Antibody Fv design against an HTH iclR-type domain-containing protein

The target was an HTH iclR-type domain-containing protein from Myxococcaceae, possibly a single domain of it: MLELVEQYRPLIIEALTKATPQGLTVKELCAALGAGEQVLRRCLAALVLAGIIREAARYTPGARGAVPRAYSLTDANREGEP

The starting antibody Fv, numbered sequentially along each chain, was: VH: QVQLQESGPGLVKPSETLSLTCTVSGFSVSDYPLHWVRQAPGKGLEWLGVIPITGRTVYNTPFTSRLTISVDTSKNQFSLKLSSVTAADTAVYYCARTGYSYFDHWGQGTLVTVSS VL: EIVLTQSPDFQSVTPKEKVTITCRASQSVEDDLHWYQQKPDQSPKLLIKHADELESGIPSRFSGSGSGTDFTLTINSLEAEDAATYYCQQSYSPEYTFGQGTKLEIK

Predicted starting complex, target first:
């Protein structure tokens, strides 16, 4: 698992850099990278634990229902700002 | 309708650069990960690499020094360049896309022969 | 590198019989394992995604099973048109790999 996290790390970081500040959901990352959801969730969890990325709600104006959870870079993520 | 079509020279001399283009229709090259896969005559499929939507390529490790995959969004094309070719690079070359992690559409393939 | 080893390499099979092809991964790939059919002079065609999900338009005689390291493609009642080479492919690693292929011929 650690070796796999290091393989995905630069791919995830680049994808999230380009999606700053909104971030990407797990499904958006899977589609962008050609990756399986289970393995990507494990890699994202490791990067959150390491403090490199964070998981947060992504607000979409006008959307109803549950706000989707997205991942973003810790230095690029501004939680709660309109 | 989703389509991918490979094009390029069918014959390349040893030590030169193999260059192929994949032209796509029915989708944008910016919306899907795009791959090259090859198959030597009578042999199995060999994954060469991918350019993900974000543009950071991943190559099959033996090819990292020789292979370049790039995209031209304005022409809705992506390309392969493989330098310093030998007879071992003779193969049918396929372009393909993934939605998530599996190949849902393939080109027809183009044979490239490396011969003096 | 994740190596996928298929078995058998080649099988001569009788129509209407059940055929089983295996794919073994050198490490767990969870369910990120997909199956393709390739007929002579054609591009590969997706059959099964995520180990056991039948692709739309593929006959129900095809099925897949397994997780982790051991996977199986089954053809329940072989038809003549199923003569082809079959490949497994993993997407668990950013570097995809294919199995070496299993060629099925009709007796």
């Amino acid at each position: 698992m650690l070796e796999l996290v290091e393989q995905y790390r630069p791919l995830i970081i680049e994808a999230l850099t380009k999606a700053t500040p909104q971030g990407l959901t797990v499904k958006e990352l899977c589609a962008a990278l050609g990756a399986g959801e289970q393995v990507l969730r494990r890699c994202l969890a490791a990067l959150v634990l390491a403090g490199i990325i964070r998981e947060a709600a992504r607000y979409t104006p006008g959307a109803r229902g549950a706000v989707p959870r997205a991942y973003s870079l810790t230095d690029a993520n501004r939680e709660g700002e309109p | 309708q989703v389509q991918l079509q490979e094009s390029g020279p069918g014959l390349v001399k040893p030590s030169e650069t193999l260059s192929l283009t994949c032209t796509v229709s029915g989708f944008s090259v910016s919306d899907y990960p795009l791959h090259w896969v090859r198959q030597a005559p009578g042999k199995g499929l060999e994954w060469l690499g991918v350019i993900p939507i974000t543009g950071r390529t991943v190559y099959n490790t033996p090819f990292t020094s020789r292979l370049t995959i790039s995209v031209d969004t304005s022409k809705n094309q992506f390309s392969l360049k493989l330098s310093s070719v030998t007879a071992a690079d003779t193969a049918v070359y396929y372009c393909a896309r993934t939605g998530y992690s599996y190949f849902d559409h393939w080109g027809q393939g183009t044979l490239v022969t490396v011969s003096s | 590198e994740i190596v996928l080893t298929q078995s058998p390499d080649f099988q001569s099979v009788t129509p209407k019989e059940k055929v089983t092809i295996t794919c073994r991964a050198s490490q767990s790939v969870e369910d990120d394992l997909h199956w393709y059919q390739q007929k002579p002079d054609q591009s590969p065609k997706l059959l099964i995604k995520h180990a056991d999900e039948l692709e739309s338009g593929i006959p129900s005689r095809f099925s897949g099973s397994g997780s982790g390291t051991d996977f199986t493609l089954t053809i329940n009642s072989l038809e003549a048109e199923d003569a082809a080479t079959y490949y497994c492919q993993q997407s668990y690693s950013p570097e995809y790999t294919f199995g070496q292929g299993t060629k099925l011929e009709i007796k």

All structures and binding effects described here were predicted by computation, and none was measured.

The first candidate carried light-chain E30V in CDR-L1, and by the model's reckoning it was a stronger binder than the starting design. Light-chain Glu30 had formed a salt bridge with target Arg42, whereas valine rested against target Gln38. An exposed salt bridge often earns little once the cost of shedding water is paid, which may be why a small nonpolar contact served better. This candidate became the template, the best design so far and the base for further swaps.

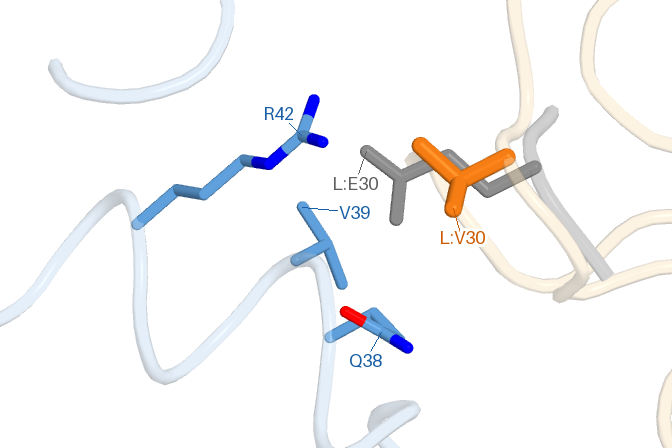
Light-chain E30V near target Gln38, Val39 and Arg42, with the old side chain gray, the new one orange and target residues blue. Here and below, any dashes link polar atoms that lie close in one sampled model; the text goes by what most predictions agree on, which may be fewer bonds.

Once light-chain D32S/P94W was made, the predicted interaction with the target was severely undermined. Light-chain Asp32 in CDR-L1 had only grazed target Gly36 through Val39, while light-chain Pro94 in CDR-L3 had nestled against target Gln7, Tyr8 and Leu11. The candidate could not be placed reliably on the target. Tryptophan may have been too bulky beside that helix, but the two swaps could not be judged separately, and both were dropped.

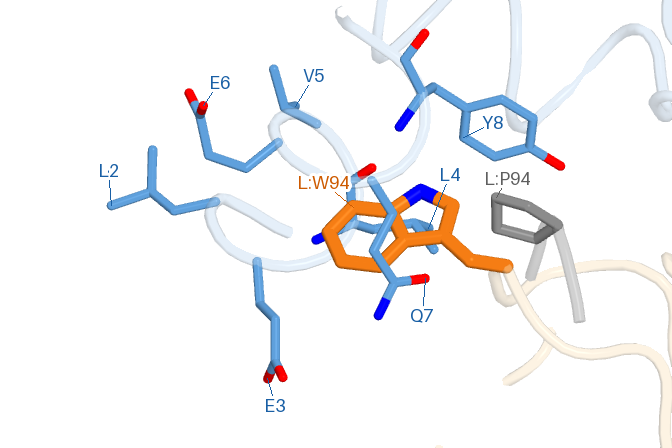
Light-chain P94W laid onto the template's pose, beside target Leu2 through Tyr8.

Taken as a pair, heavy-chain P33Y and light-chain S93Y were expected to make binding far weaker than the template's. Heavy-chain Pro33 in CDR-H1 had lightly brushed target Ala31 through Gly34, and light-chain Ser93 in CDR-L3 had just reached target Leu4, Gln7 and Tyr8. No dependable bound arrangement emerged. Light contact need not mean spare room, and either tyrosine could have crowded the interface. The template was unchanged.

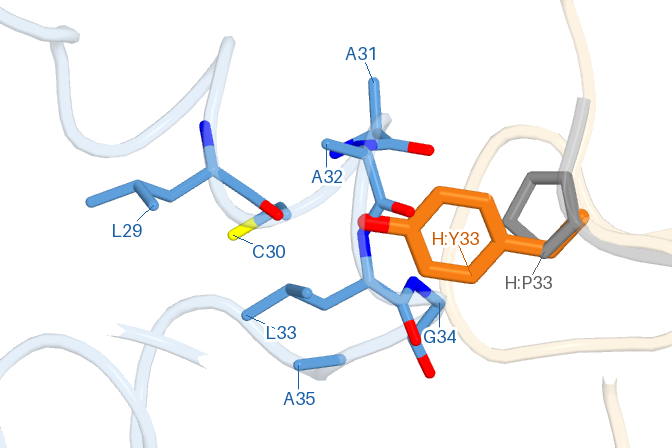
Heavy-chain P33Y laid onto the template's pose, beside target Leu29 through Ala35.

The binder bearing light-chain D31N/Y92F was predicted to engage the target more tightly than the template did. Light-chain Asn31 in CDR-L1 skimmed target Gln38, as the aspartate had. Light-chain Phe92 in CDR-L3 kept the tyrosine's packing against target Leu4 and Val39 and its backbone hydrogen bond to target Tyr8. These unchanged contacts did not explain the gain, although removing a charge and a hydroxyl may have made the surface easier to bury. Both swaps entered the template.

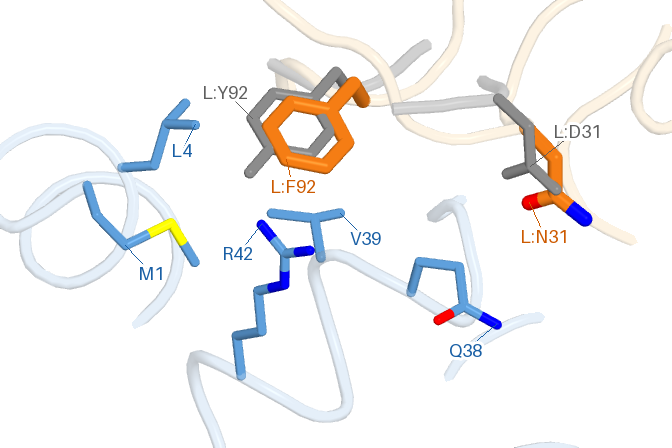
Light-chain D31N/Y92F with target Met1, Leu4, Gln38, Val39 and Arg42.

Heavy-chain P52L in CDR-H2 was evaluated next, and it hurt predicted binding. Proline had lain against target Leu33, and leucine reached target Leu11 as well. Its neighbors, however, lost two hydrogen bonds: one between the backbones of heavy-chain Ile53 and target Ala32, and one from the heavy-chain Thr54 backbone to target Lys18, which gave way to simple packing. Heavy-chain Pro33 also left target Gly34. The extra nonpolar contact apparently did not repay a less well seated loop, and proline stayed.

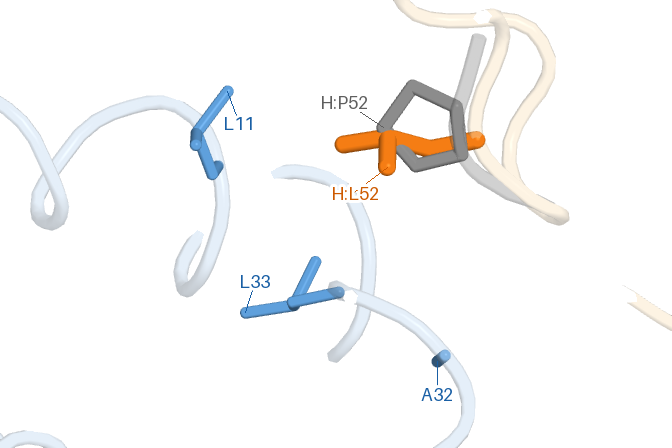
Heavy-chain P52L with target Leu11, Ala32 and Leu33.

For light-chain F92W, computed affinity fell relative to the template. Tryptophan retained phenylalanine's contacts with target Leu4, Tyr8 and Val39 and spread onto target Gln38 and Arg42. Covering those polar side chains without adding a hydrogen bond may have cost more than it returned. Phenylalanine, favored over both tyrosine in a paired swap and tryptophan in a single one, was retained.

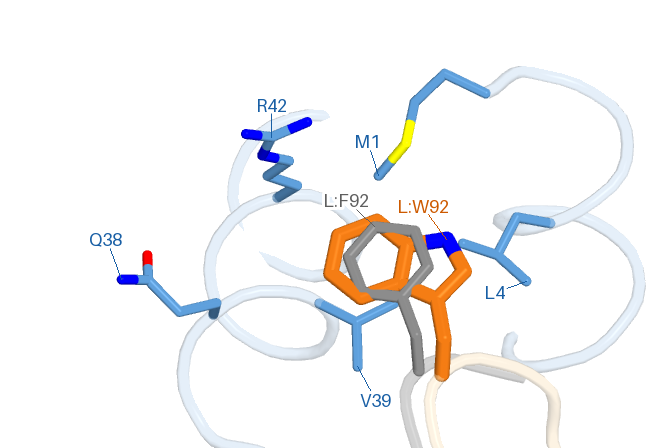
Light-chain F92W with target Met1, Leu4, Gln38, Val39 and Arg42.

The candidate combining heavy-chain R56N with light-chain P94R was, by the model's reckoning, a far weaker binder than the template. Heavy-chain Arg56 in CDR-H2 had stretched across target Pro10 and Leu11 and formed a salt bridge with target Glu14. Light-chain Pro94 had met the same target helix at Gln7, Tyr8 and Leu11. The new complex was too uncertain for its contacts to be read. Asparagine lacks arginine's reach and charge, and the new arginine may have fitted poorly in the proline's partly nonpolar site. Either could have been responsible, and neither was kept.

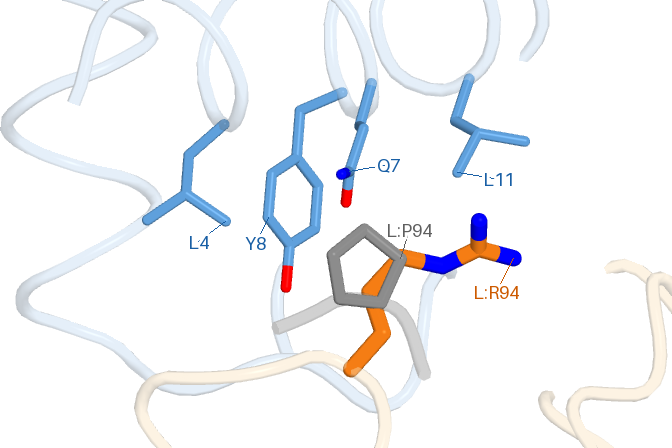
Light-chain P94R with target Leu4, Gln7, Tyr8 and Leu11.

Once heavy-chain Y100E was made in CDR-H3, the modelled interaction was weakened. Tyrosine had covered target Cys30 and Ala31, while glutamate gave up that packing and made only a backbone-to-backbone hydrogen bond with target Ala35. This small nonpolar patch probably suited a flat ring better than a flexible, charged side chain. The swap was discarded.

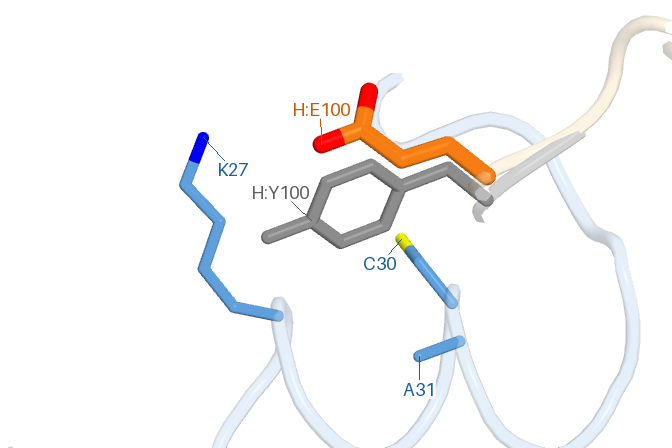
Heavy-chain Y100E with target Lys27, Cys30 and Ala31.

Taken alone, heavy-chain S101D in CDR-H3 was expected to give tighter binding than the template. Serine had contacted Ala35 in a target loop, and aspartate extended that contact to target Gly36. Light-chain Asp32 also settled against target Gln38. No salt bridge appeared, so the benefit plausibly came from a closer fit around the loop rather than from charge pairing. The swap was carried forward.

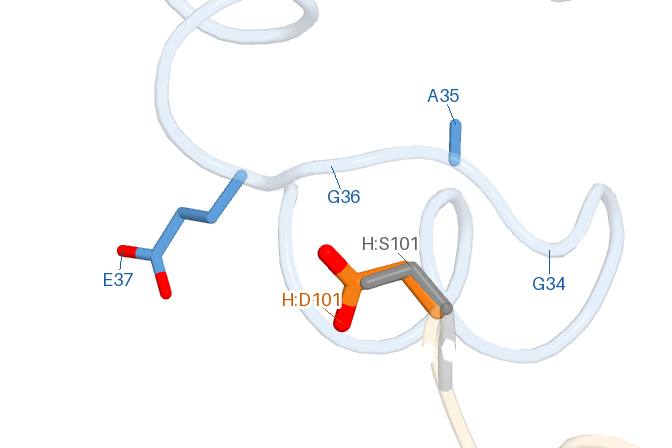
Heavy-chain S101D with target Gly34 through Glu37.

The binder bearing heavy-chain R56G engaged the target far less tightly than the template in the prediction. Glycine lost the packing against target Pro10 and the salt bridge to target Glu14, and scarcely reached target Leu11. The antibody shifted: heavy-chain Val58 moved from target Leu11 to Gln7 and Tyr8, and the heavy-chain Tyr59 backbone bonded to target Gln7. Meanwhile heavy-chain Thr54 lost its hydrogen bond to target Lys18, and heavy-chain Asp101 left target Ala35. This single swap suggested that the arginine anchored the whole arrangement, and it stayed in the template.

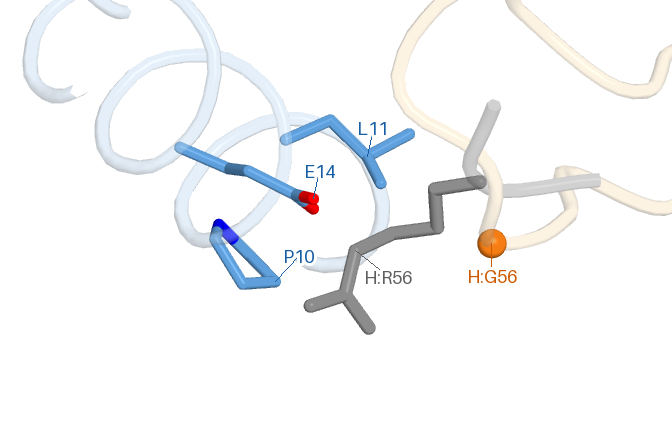
Heavy-chain R56G with target Pro10, Leu11 and Glu14.

Binding was computed for heavy-chain I53T in CDR-H2, which neither helped nor hurt appreciably. Like isoleucine, threonine leaned on target Ala32 and shared a backbone-to-backbone hydrogen bond with it, while heavy-chain Pro33 picked up target Leu33. Both side chains are beta-branched, and that shape, together with the backbone's position, seemed to matter more than polarity. The template kept isoleucine.

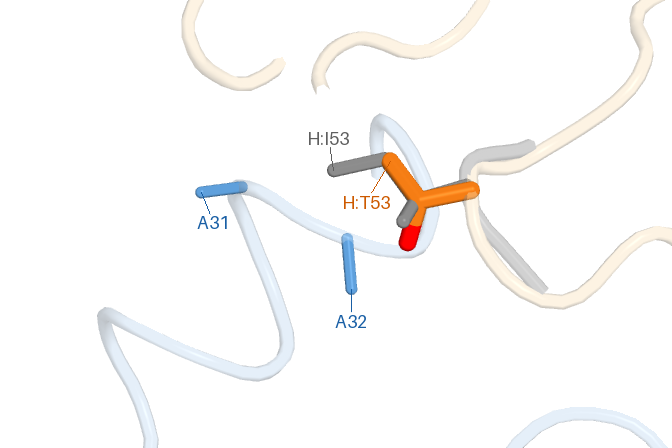
Heavy-chain I53T with target Ala31 and Ala32.

For heavy-chain Y100F, predicted affinity stayed about level with the template. Both rings lay against target Lys27, Cys30 and Ala31. Together with the loss on changing to glutamate, this implied that the ring did the useful work and the hydroxyl was dispensable. Tyrosine remained.

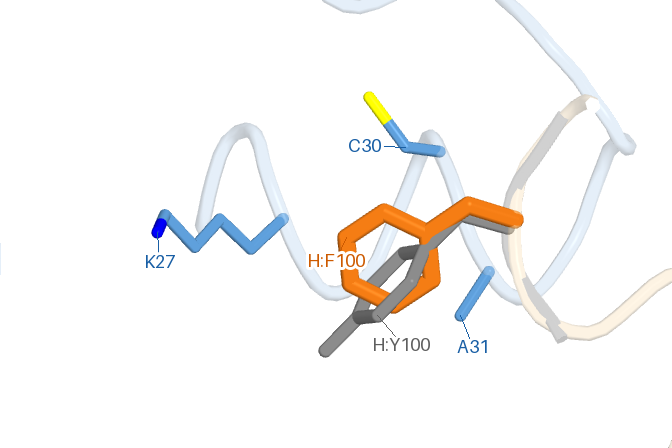
Heavy-chain Y100F with target Lys27, Cys30 and Ala31.

By the model's reckoning, heavy-chain P33I gave a far weaker binder than the template. Proline by now fitted against target Ala31 and Gly34, whereas isoleucine met target Ala32 and Leu33. Heavy-chain Ile53 lost its packing against target Ala32, and light-chain Asp32 lost its packing against target Gly36 and Gln38. A larger side chain may have held the end of this target helix out of place, disturbing both antibody chains, which would also fit the earlier result with tyrosine here. The swap was rejected.

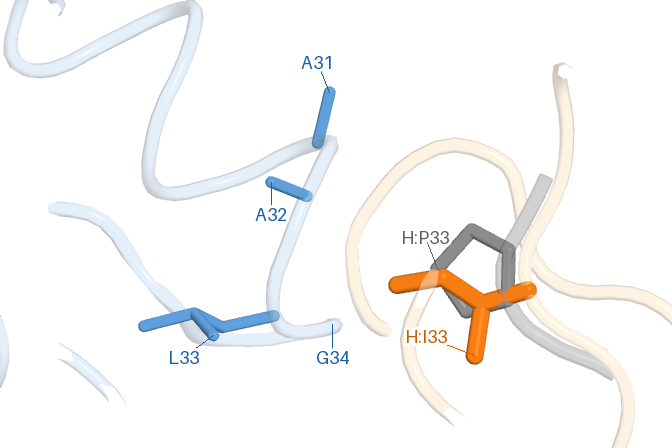
Heavy-chain P33I with target Ala31 through Gly34.

Once heavy-chain T54M and light-chain D32S were made together, the computed interaction was greatly undermined. Heavy-chain Thr54 in CDR-H2 had touched target Glu14 and Ala15 and bonded through its backbone to target Lys18. Methionine kept only Ala15 of these, reaching instead to target Leu24 and Ala32 and forming a backbone hydrogen bond with the latter. Light-chain Asp32 had contacted target Gly36 and Gln38 and bonded to the target Val39 backbone, but serine merely grazed Gly36. Light-chain Pro94 gained target Leu11, yet light-chain Ser91 lost its backbone bond to target Gly36, and heavy-chain Pro33 and Arg56 lost target Ala31 and Pro10, respectively. Each swap removed a hydrogen bond, so neither could be singled out, and both were dropped.

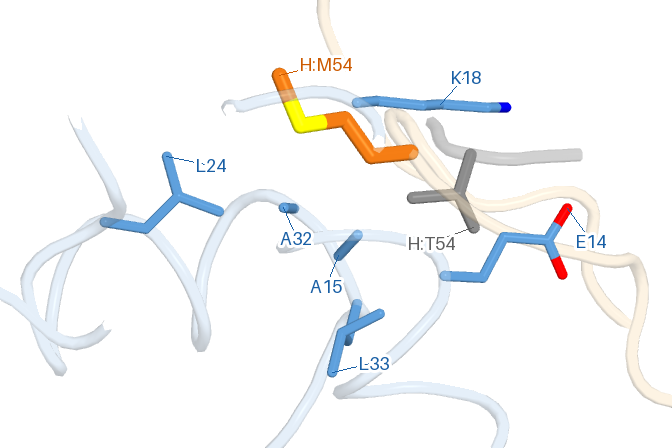
Heavy-chain T54M with target Glu14, Ala15, Lys18, Leu24, Ala32 and Leu33.

Taken together, heavy-chain G99R and light-chain S91N were expected to leave binding about as tight as the template's. Heavy-chain Gly99 in CDR-H3 had brushed target Ala31, and arginine found no lasting partner. Light-chain Asn91 in CDR-L3 kept serine's backbone bond to target Gly36 and added hydrogen bonds to target Tyr8 and Gly34. Heavy-chain Pro33 gained target Leu33, and heavy-chain Tyr100 and Asp101 gained hydrogen bonds to target Glu37 while losing target Ala31 and Ala35, respectively. The new polar contacts may simply have offset the lost packing. Neither swap was adopted.

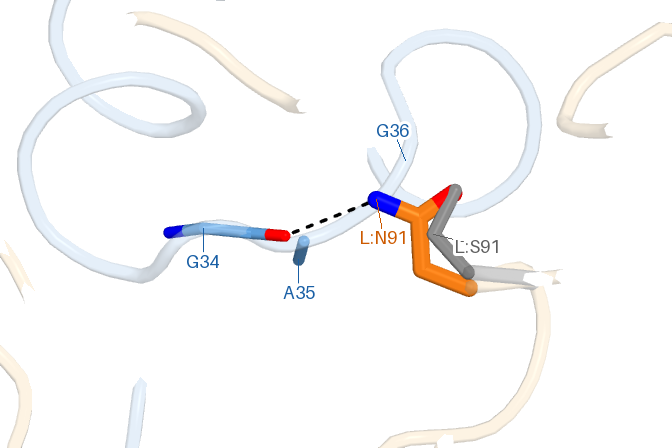
Light-chain S91N with target Gly34, Ala35 and Gly36.

The binder bearing light-chain P94I was modelled as engaging the target about as tightly as the template did. Proline contacted target Gln7 and Tyr8 in this template. Isoleucine added target Leu11 and a backbone hydrogen bond to Tyr8, and heavy-chain Pro33 gained target Leu33. The additions brought no clear benefit, perhaps because the loop lost proline's rigidity. Proline was kept.

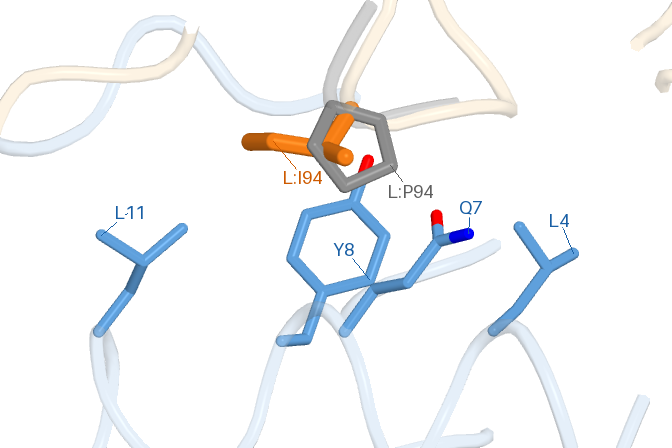
Light-chain P94I with target Leu4, Gln7, Tyr8 and Leu11.

The best design overall carried light-chain E30V/D31N/Y92F and heavy-chain S101D. It had a confidently modelled interface and was predicted to bind far better than the starting Fv. Its sequence was: VH: QVQLQESGPGLVKPSETLSLTCTVSGFSVSDYPLHWVRQAPGKGLEWLGVIPITGRTVYNTPFTSRLTISVDTSKNQFSLKLSSVTAADTAVYYCARTGYDYFDHWGQGTLVTVSS VL: EIVLTQSPDFQSVTPKEKVTITCRASQSVVNDLHWYQQKPDQSPKLLIKHADELESGIPSRFSGSGSGTDFTLTINSLEAEDAATYYCQQSFSPEYTFGQGTKLEIK

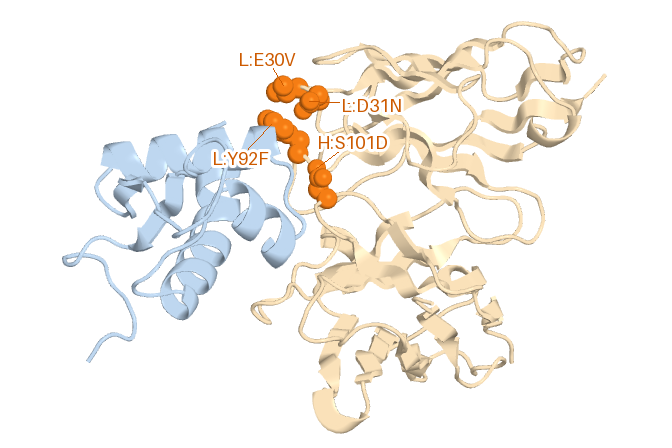
The final complex, with the target pale blue, the binder pale orange and the side chains that differ from the start as orange spheres.

On the heavy chain, the predictions favored a long, positive Arg56 spanning target Pro10, Leu11 and Glu14, and compact prolines at positions 33 and 52 against target Ala31 through Gly34. They also favored keeping the backbone hydrogen bonds from heavy-chain positions 53 and 54 to target Ala32 and Lys18, with either isoleucine or threonine at 53. Heavy-chain position 100 did best with an aromatic ring over target Cys30 and Ala31, and position 101 with aspartate beside target Ala35 and Gly36.

On the light chain, the predictions favored a small nonpolar Val30 and, tested as a pair, neutral Asn31 with Phe92, whose ring covered target Leu4 and Val39. Light-chain position 94 accepted proline or isoleucine. Light-chain Asp32 looked worth keeping, and tryptophan or arginine at 94 worth avoiding, though that evidence came only from paired swaps. Single swaps argued against extra bulk at heavy-chain 33 and 52 or light-chain 92, against glutamate at heavy-chain 100, and against stripping the side chain from heavy-chain 56. Added contacts were not enough by themselves to improve predicted binding.